Student: The target is an SDR family NAD(P)-dependent oxidoreductase from sordariomyceta.
Target sequence: MNSKTTNGFALITGAASGIGKNATLSIAESGAAGILFADINEKGAEESAIESKKYASNPAYRAIFTRVDITENSVQATAIQEFGRIDYNVNSAGVRISNPENR
Starting binder: GEEPILVLSPSDGNGGINLSFEFEENDDDDDDVELLVYVTPPSDKPEQIVARVPVPRKEAEEKPELLARKWTKIVLKEIEKQKQ

Predicted structure:
Amino acid sequence: MNSKTTNGFALITGAASGIGKNATLSIAESGAAGILFADINEKGAEESAIESKKYASNPAYRAIFTRVDITENSVQATAIQEFGRIDYNVNSAGVRISNPENR
Amino acid sequence: GEEPILVLSPSDGNGGINLSFEFEENDDDDDDVELLVYVTPPSDKPEQIVARVPVPRKEAEEKPELLARKWTKIVLKEIEKQKQ
Repeated sequence: MNSKTTNGFALITGAASGIGKNATLSIAESGAAGILFADINEKGAEESAIESKKYASNPAYRAIFTRVDITENSVQATAIQEFGRIDYNVNSAGVRISNPENR
Repeated sequence: GEEPILVLSPSDGNGGINLSFEFEENDDDDDDVELLVYVTPPSDKPEQIVARVPVPRKEAEEKPELLARKWTKIVLKEIEKQKQ
């Protein structure tokens, strides 16, 4: 039986937001081996990382977190250093409903 | 449109896939909005919409995190299926 979903590694920016956190919970539930939670709000990123462990389906799952400054790109380097690869990048921002210009 | 979502791509990974969410008005139905789920390769290739689905406006406005949770799982499964 082949039930593979994912065992890859994800990087999330905006990880303290409800949208970013919830997207990564789904990635953790799907079998991800690791997620780096990044946000300018480091405490929020840490809280999201801790919560994700409750949903992770991979017994080897690792949740790590870091603070991201708008001018710093060390988050990508941290993920590569800790995981060796990044398979998914998840970005979340505040949600606004926009008008399509073309119908 | 919405401001671009910050995307961080690996410099030497296996071609990490960027996943982004956006909502658009649905002129045909005031009770729904369109949820757009984007996938972008790490190169300079254009992003692709992999899901465009009507969702209740109230849910998009009040509980967008639940939509993100649902659709991330669906899209991730589809992405992994295409890798096989």
Nothing here has been measured in a lab: the structures are modelled, and each edit's effect is judged by how well a structure prediction model rates the interface. Trial 1 makes three edits to the starting binder: E2D and V7P in loops, and L19I in the first strand. How does it fare?

Tutor: It comes out level with the start in the prediction, so the start remains the running best. Binder residues 2 and 7 have no steady target contact before or after. L19 pairs backbone to backbone with the target's N89 and N91 and rests on V90. I19 keeps the pairing but loses V90. Both side chains are greasy and similar in size, which probably explains why so little changes.

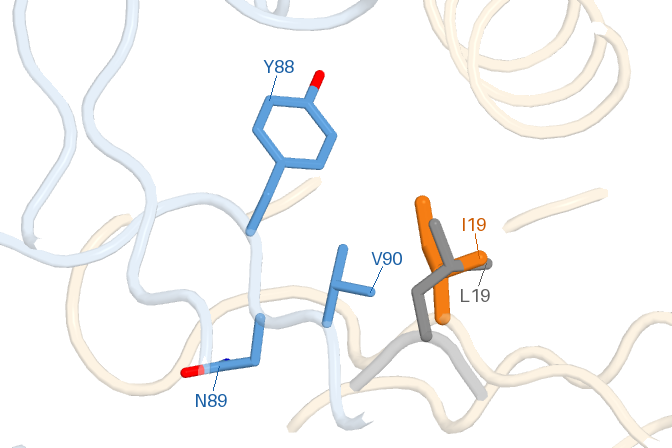
L19I on the binder, with the old side chain in gray, the new one in orange and the target's Y88, N89 and V90 in blue. Throughout, dashed lines are the polar contacts of just the one model drawn; the text follows the consensus of the predictions, so the two can differ.

Student: Trial 2 goes back to the start and tries V7L and G16E, both in loops. Residue 16 lies near the target's I86, D87 and N89. What does a glutamate do there?

Tutor: The trial is predicted to bind more weakly, and its edits are dropped. E16 does gain a hydrogen bond to the target's N89, while the binder's N18 loses its packing against that same residue. Residue 7 touches nothing steadily in either form. One possible reason is that a new negative charge sits poorly near the target's D87, but the contacts don't settle it.

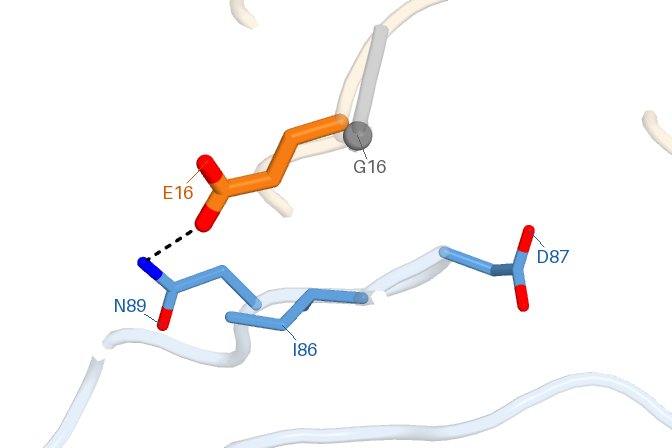
G16E on the binder, beside the target's I86, D87 and N89.

Student: Trial 3 combines P10F, E25V and L76T. In the start, P10 is only loosely near the target's Q76. E25 pairs through its backbone with S98 and lies against I97 and N99. L76, on the third helix, sits on I27 and Y88. What happens?

Tutor: It falls far behind in the prediction, and the start stays the running best. The model no longer places the binder with any confidence, so there are no new contacts worth reading. Threonine is smaller and more polar than leucine, so L76T may cost greasy contact with I27 and Y88. With three edits made together, though, none can be singled out.

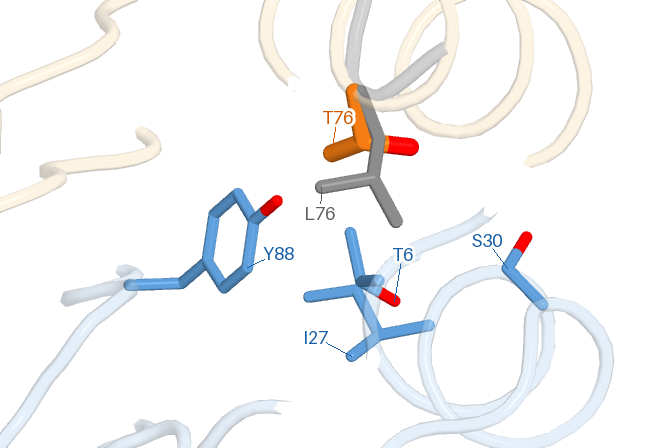
L76T on the binder's third helix, with the target's T6, I27, S30 and Y88.

Student: Trial 4 pairs I17V, at the beginning of the first strand, with L35F in the second strand. Residue 17 pairs with the target's D87 and N89 through its backbone. Does trimming its side chain matter?

Tutor: This trial comes out ahead, and both edits carry forward into the running best. V17 keeps the same backbone pairing, and residue 35 has no steady target contact in either form. Elsewhere, the binder's E22 picks up a hydrogen bond to the target's S98. That extra polar contact may help, but the contacts can't say which edit brings it.

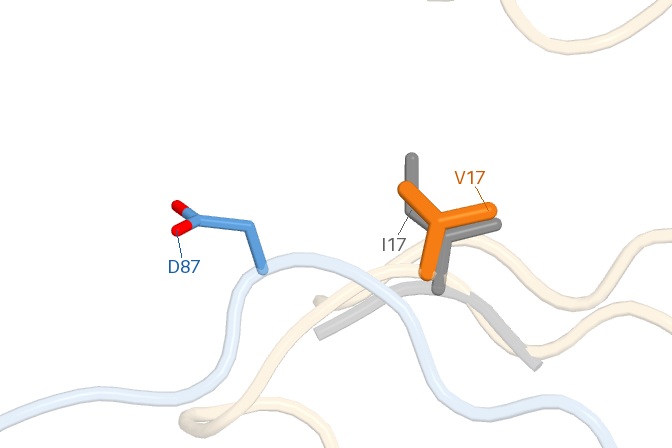
I17V on the binder, next to the target's D87.

Student: Trial 5 changes two loop residues, L6A and L8M. Neither has a steady target contact in the running best. Is there an effect?

Tutor: There is no real change in the prediction, and the running best stands. A6 and M8 also make no steady contact. That fits the result: side chains that don't meet the target have little to lose there.

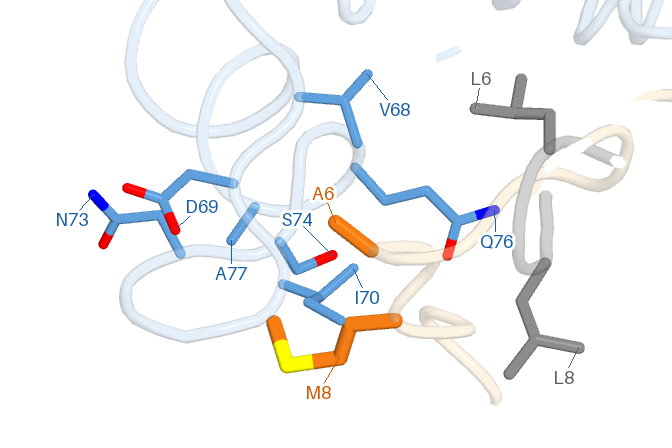
L6A and L8M, with the old binder laid onto the new pose and target residues including I70, N73 and Q76.

Student: Trial 6 puts larger side chains on the third helix: A68I, where the alanine sits on the target's I19, and L76W, where the leucine meets I27 and Y88. Does more bulk mean better packing?

Tutor: It is predicted to bind much more weakly, so the running best keeps A68 and L76. Yet the contacts grow: I68 adds A23, and W76 adds T6 and S30 while keeping I27 and Y88. The only contact lost is E22's hydrogen bond to S98. Crowding from the added bulk is a plausible cause, though the contacts don't show it, and the two edits can't be separated.

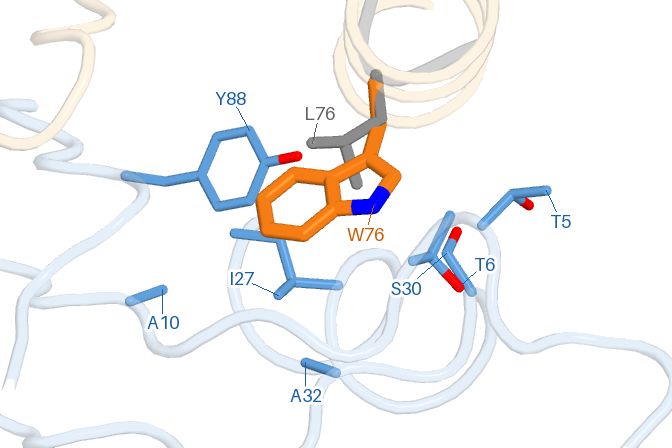
L76W on the binder, among target residues including T6, I27, S30 and Y88.

Student: Trial 7 tries L6A again, now with E80R near the end of the third helix. E80 hydrogen-bonds to the target's Y88 and lies against T5 and T6. What does reversing its charge do?

Tutor: The trial comes out behind, and neither edit is kept. R80 gives up all three of those contacts and only hovers near S30. A6 gains a backbone hydrogen bond to the target's N91, which evidently doesn't make up the difference. Since L6A made no real difference in trial 5, E80R is the likelier cause, probably through the lost polar contact with Y88.

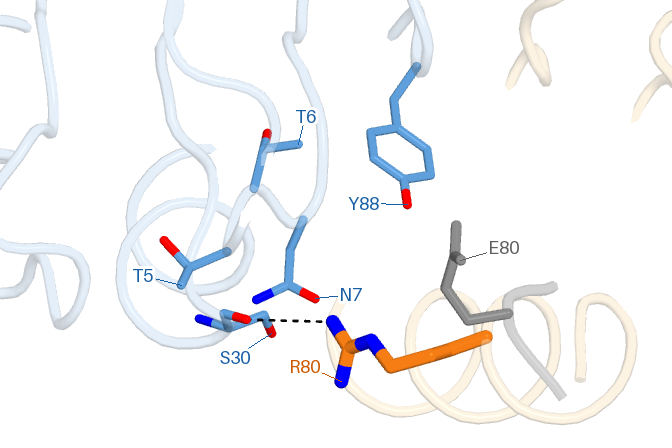
E80R on the binder, with target residues including T5, T6, S30 and Y88.

Student: Trial 8 shortens the same residue, E80A, and adds E22F in the first strand, where E22 hydrogen-bonds to the target's S98. How does that go?

Tutor: It lands far behind in the prediction, and the running best is unchanged. A80 keeps only T5, and F22 has no steady contact. The whole pose also shifts: N18 loses its contacts with N89, and L19 loses its pairing there. Both edits swap a charged, hydrogen-bonding side chain for one that can do neither, which may be the trouble, but their shares can't be told apart.

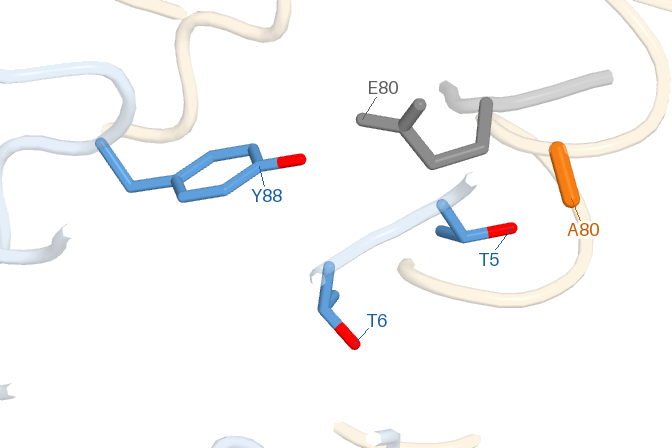
E80A on the binder, with the target's T5, T6 and Y88.

Student: Trial 9 returns to the loops with I5L and L8K. Neither residue steadily touches the target. Does a lysine at 8 attract anything?

Tutor: No, and the trial is rated about equal to the running best, which stays. L5 and K8 find no steady partner. G16 gains backbone pairing with the target's I86, without any visible benefit. Edits this far from the target probably have little to act on.

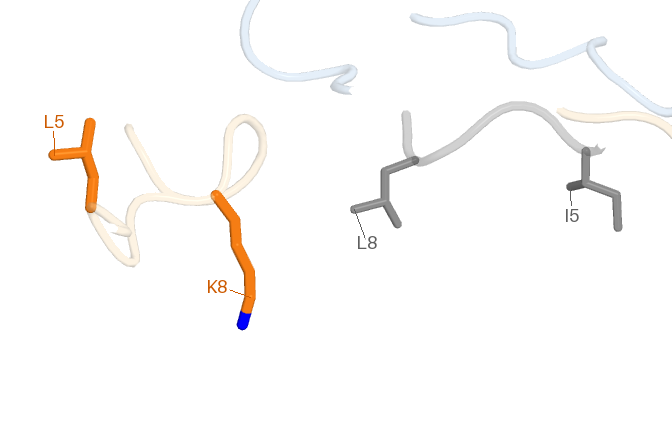
I5L and L8K, with the old binder laid onto the new pose and no target residue close enough to be drawn.

Student: Trial 10 brings back G16E, this time with E65G on the third helix. E65 lies against the target's G18 and N22. What is the verdict?

Tutor: It is predicted to bind more tightly, and both edits join the running best. E16 hydrogen-bonds to N89 and rests on I86 and N89, while G65 keeps only light contact around G18, I19 and N22. The gain may come from E16's new polar contact. Still, G16E was in a losing pair in trial 2, on a binder that had I17 rather than V17, so its value may depend on its surroundings.

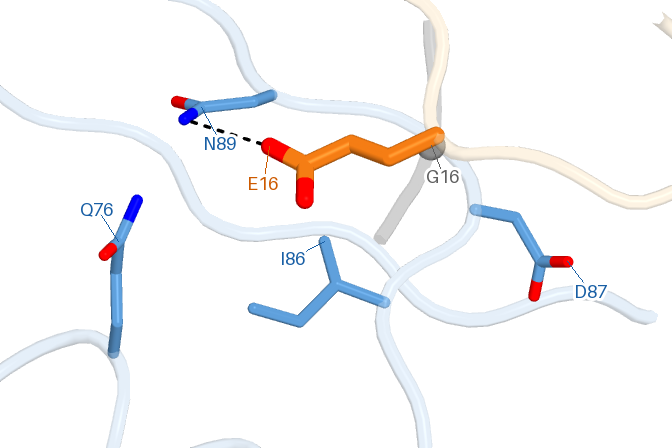
G16E on the binder, with the target's Q76, I86, D87 and N89.

Student: Trial 11 tests V7L and S43K, two loop residues without steady target contacts. Does either matter?

Tutor: Apparently not: the prediction hardly moves, and the running best stays as it is. L7 and K43 remain out of steady contact, which is the simplest reason. It also makes V7L a less likely culprit for trial 2, although the binder around it has changed since then.

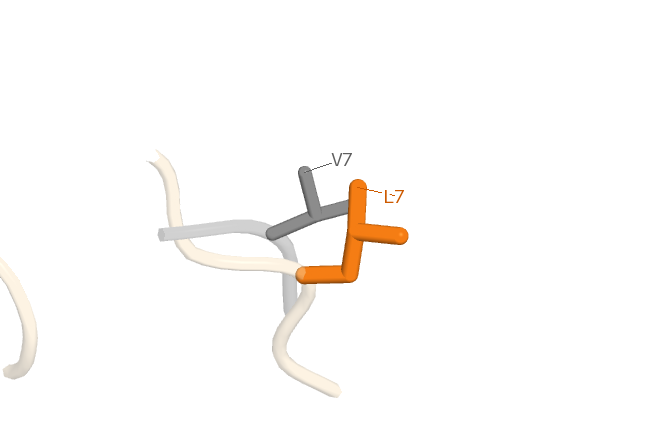
V7L on the binder, with no target residue close enough to be drawn.

Student: Trial 12 has S20D in the first strand, Y38D in the second and I79F on the third helix. S20 is just within reach of the target's N91, Y38 hydrogen-bonds to R103, and I79 rests on Y88. What is the result?

Tutor: It comes out behind, and none of the three is kept. D20 gains a hydrogen bond to N91, and F79 still rests on Y88. D38, however, loses R103, perhaps because aspartate is much shorter than tyrosine. E16's bond to N89 and E22's bond to S98 disappear too. No single edit can be blamed from this trial alone.

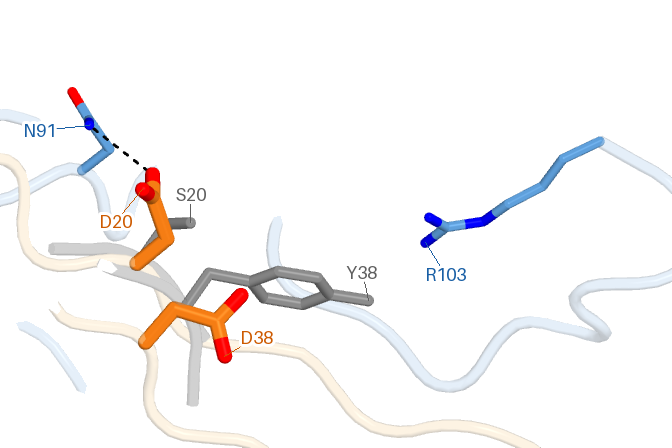
S20D and Y38D on the binder, with the target's N91 and R103.

Student: Trial 13 makes a subtle change, E25D, along with D31N in a loop away from the target. The charge at 25 stays the same, so does the length matter?

Tutor: The trial is predicted to bind more weakly, so E25 and D31 stay. D25 loses the backbone pairing with S98 and the contact with I97, keeping only a light touch on N99. Nearby, E24 lets go of P100 and V33 lets go of I97. Aspartate's shorter side chain may fit this edge less well. Residue 31 meets nothing in either form, so E25D is the likelier cause.

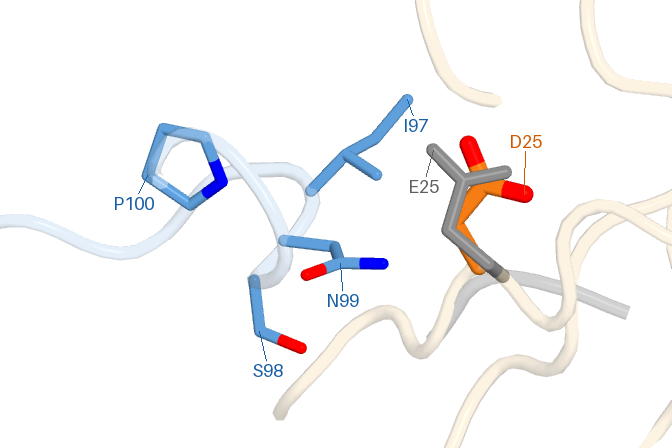
E25D on the binder, with the target's I97, S98, N99 and P100.

Student: Trial 14 reuses two earlier edits, L19I and S20D, and adds D27P in a loop with no steady target contact. How does the set do?

Tutor: It comes out ahead, and all three edits enter the running best. I19 keeps its backbone pairing with N89 and N91 and now rests on V90, and D20 hydrogen-bonds to N91. The binder's F21 also reaches V90. An added polar contact beside a greasy one may explain the gain, but the edits aren't tested separately. S20D was in a losing set in trial 12, so that loss may owe more to its companions.

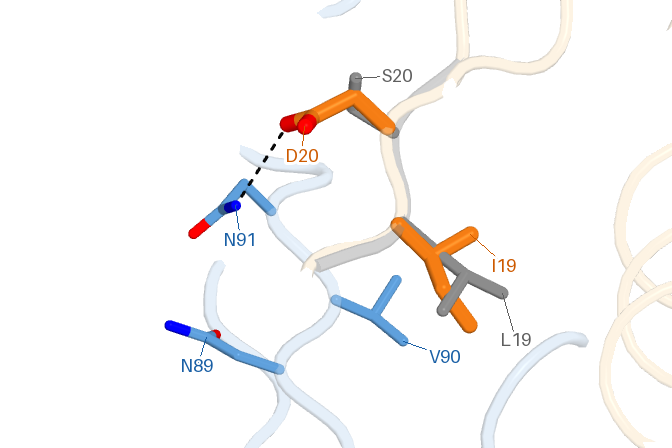
L19I and S20D on the binder, with the target's N89, V90 and N91.

Student: Trial 15 brings in two large aromatics: V17Y in the first strand and T72W on the third helix. T72 sits among the target's A23, S26 and I27. Is there room?

Tutor: The prediction puts it far behind, and the running best keeps V17 and T72. Y17 holds its backbone pairing and adds Y88, while W72 swaps A23 for V90. Meanwhile E16 loses its hydrogen bond to N89, and K73 loses its salt bridge with E29. The large side chains may disturb their neighbours, but which one does more harm is unclear.

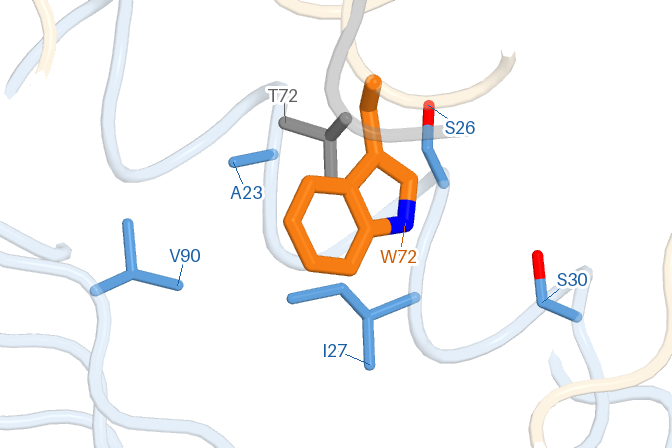
T72W on the binder, with the target's A23, S26, I27, S30 and V90.

Student: Trial 16 pairs E61N, at a spot that only grazes the target's I97, with R69E on the third helix. R69 forms a salt bridge with E29, lies against N22, L25 and Y55, and makes a backbone hydrogen bond to S26. What does flipping its charge do?

Tutor: It is predicted to bind far more weakly, and neither edit is kept. E69 still holds N22 and the backbone bond to S26, but it loses L25 and Y55 and places a negative charge close to the target's own E29. That repulsion is the likeliest reason, although E61N came along and N61 has no steady contact.

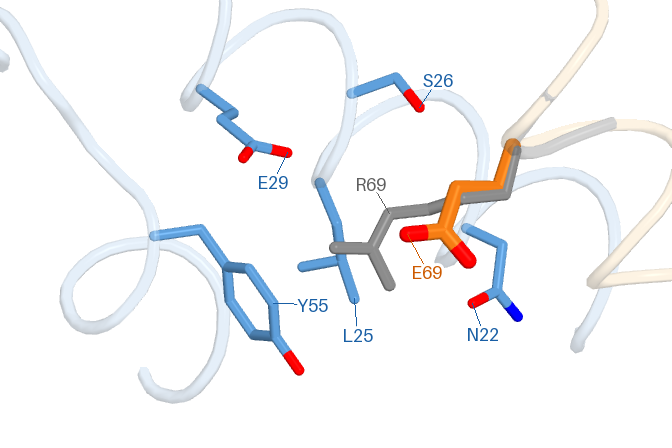
R69E on the binder, with the target's N22, L25, S26, E29 and Y55.

Student: So which design ends up on top?

Tutor: The one from trial 14, rated far ahead of the start in the prediction. It carries G16E, I17V, L19I, S20D, D27P, L35F and E65G.
Final binder: GEEPILVLSPSDGNGEVNIDFEFEENPDDDDDVEFLVYVTPPSDKPEQIVARVPVPRKEAEEKPGLLARKWTKIVLKEIEKQKQ

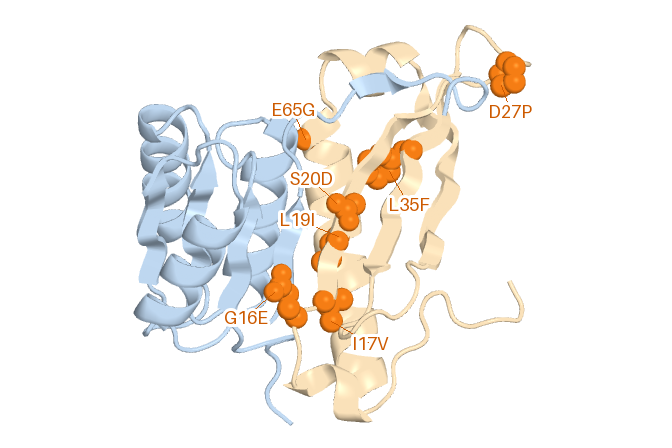
The whole final complex, with the target in pale blue, the binder in pale orange and the side chains that differ from the start as orange spheres.

Student: What does this target want from a binder?

Tutor: The predictions favor two surfaces working together. The first is the strand from 17 to 23, which pairs through its backbone with the target's D87, N89, N91 and S98. Valine at 17 and isoleucine at 19 suit it, with acids at 16 and 20 reaching N89 and N91, though both acids also appeared in losing sets. Glutamate looks best kept at 22 and 25: the replacements tried there all fell behind, always in company.

The second is the third helix. It wants positive charge at 69 and 73, facing the target's E29, and a glutamate at 80 for Y88. Between them, it favors a small residue at 68, threonine at 72 and leucine at 76, against I19, A23, I27 and Y88. Avoid negative charge at 69, the loss of E80, and oversized side chains at 68, 72 and 76, remembering that the bulky edits were only tried in pairs. Loop positions that never meet the target, such as 5 and 7, seem to offer little either way.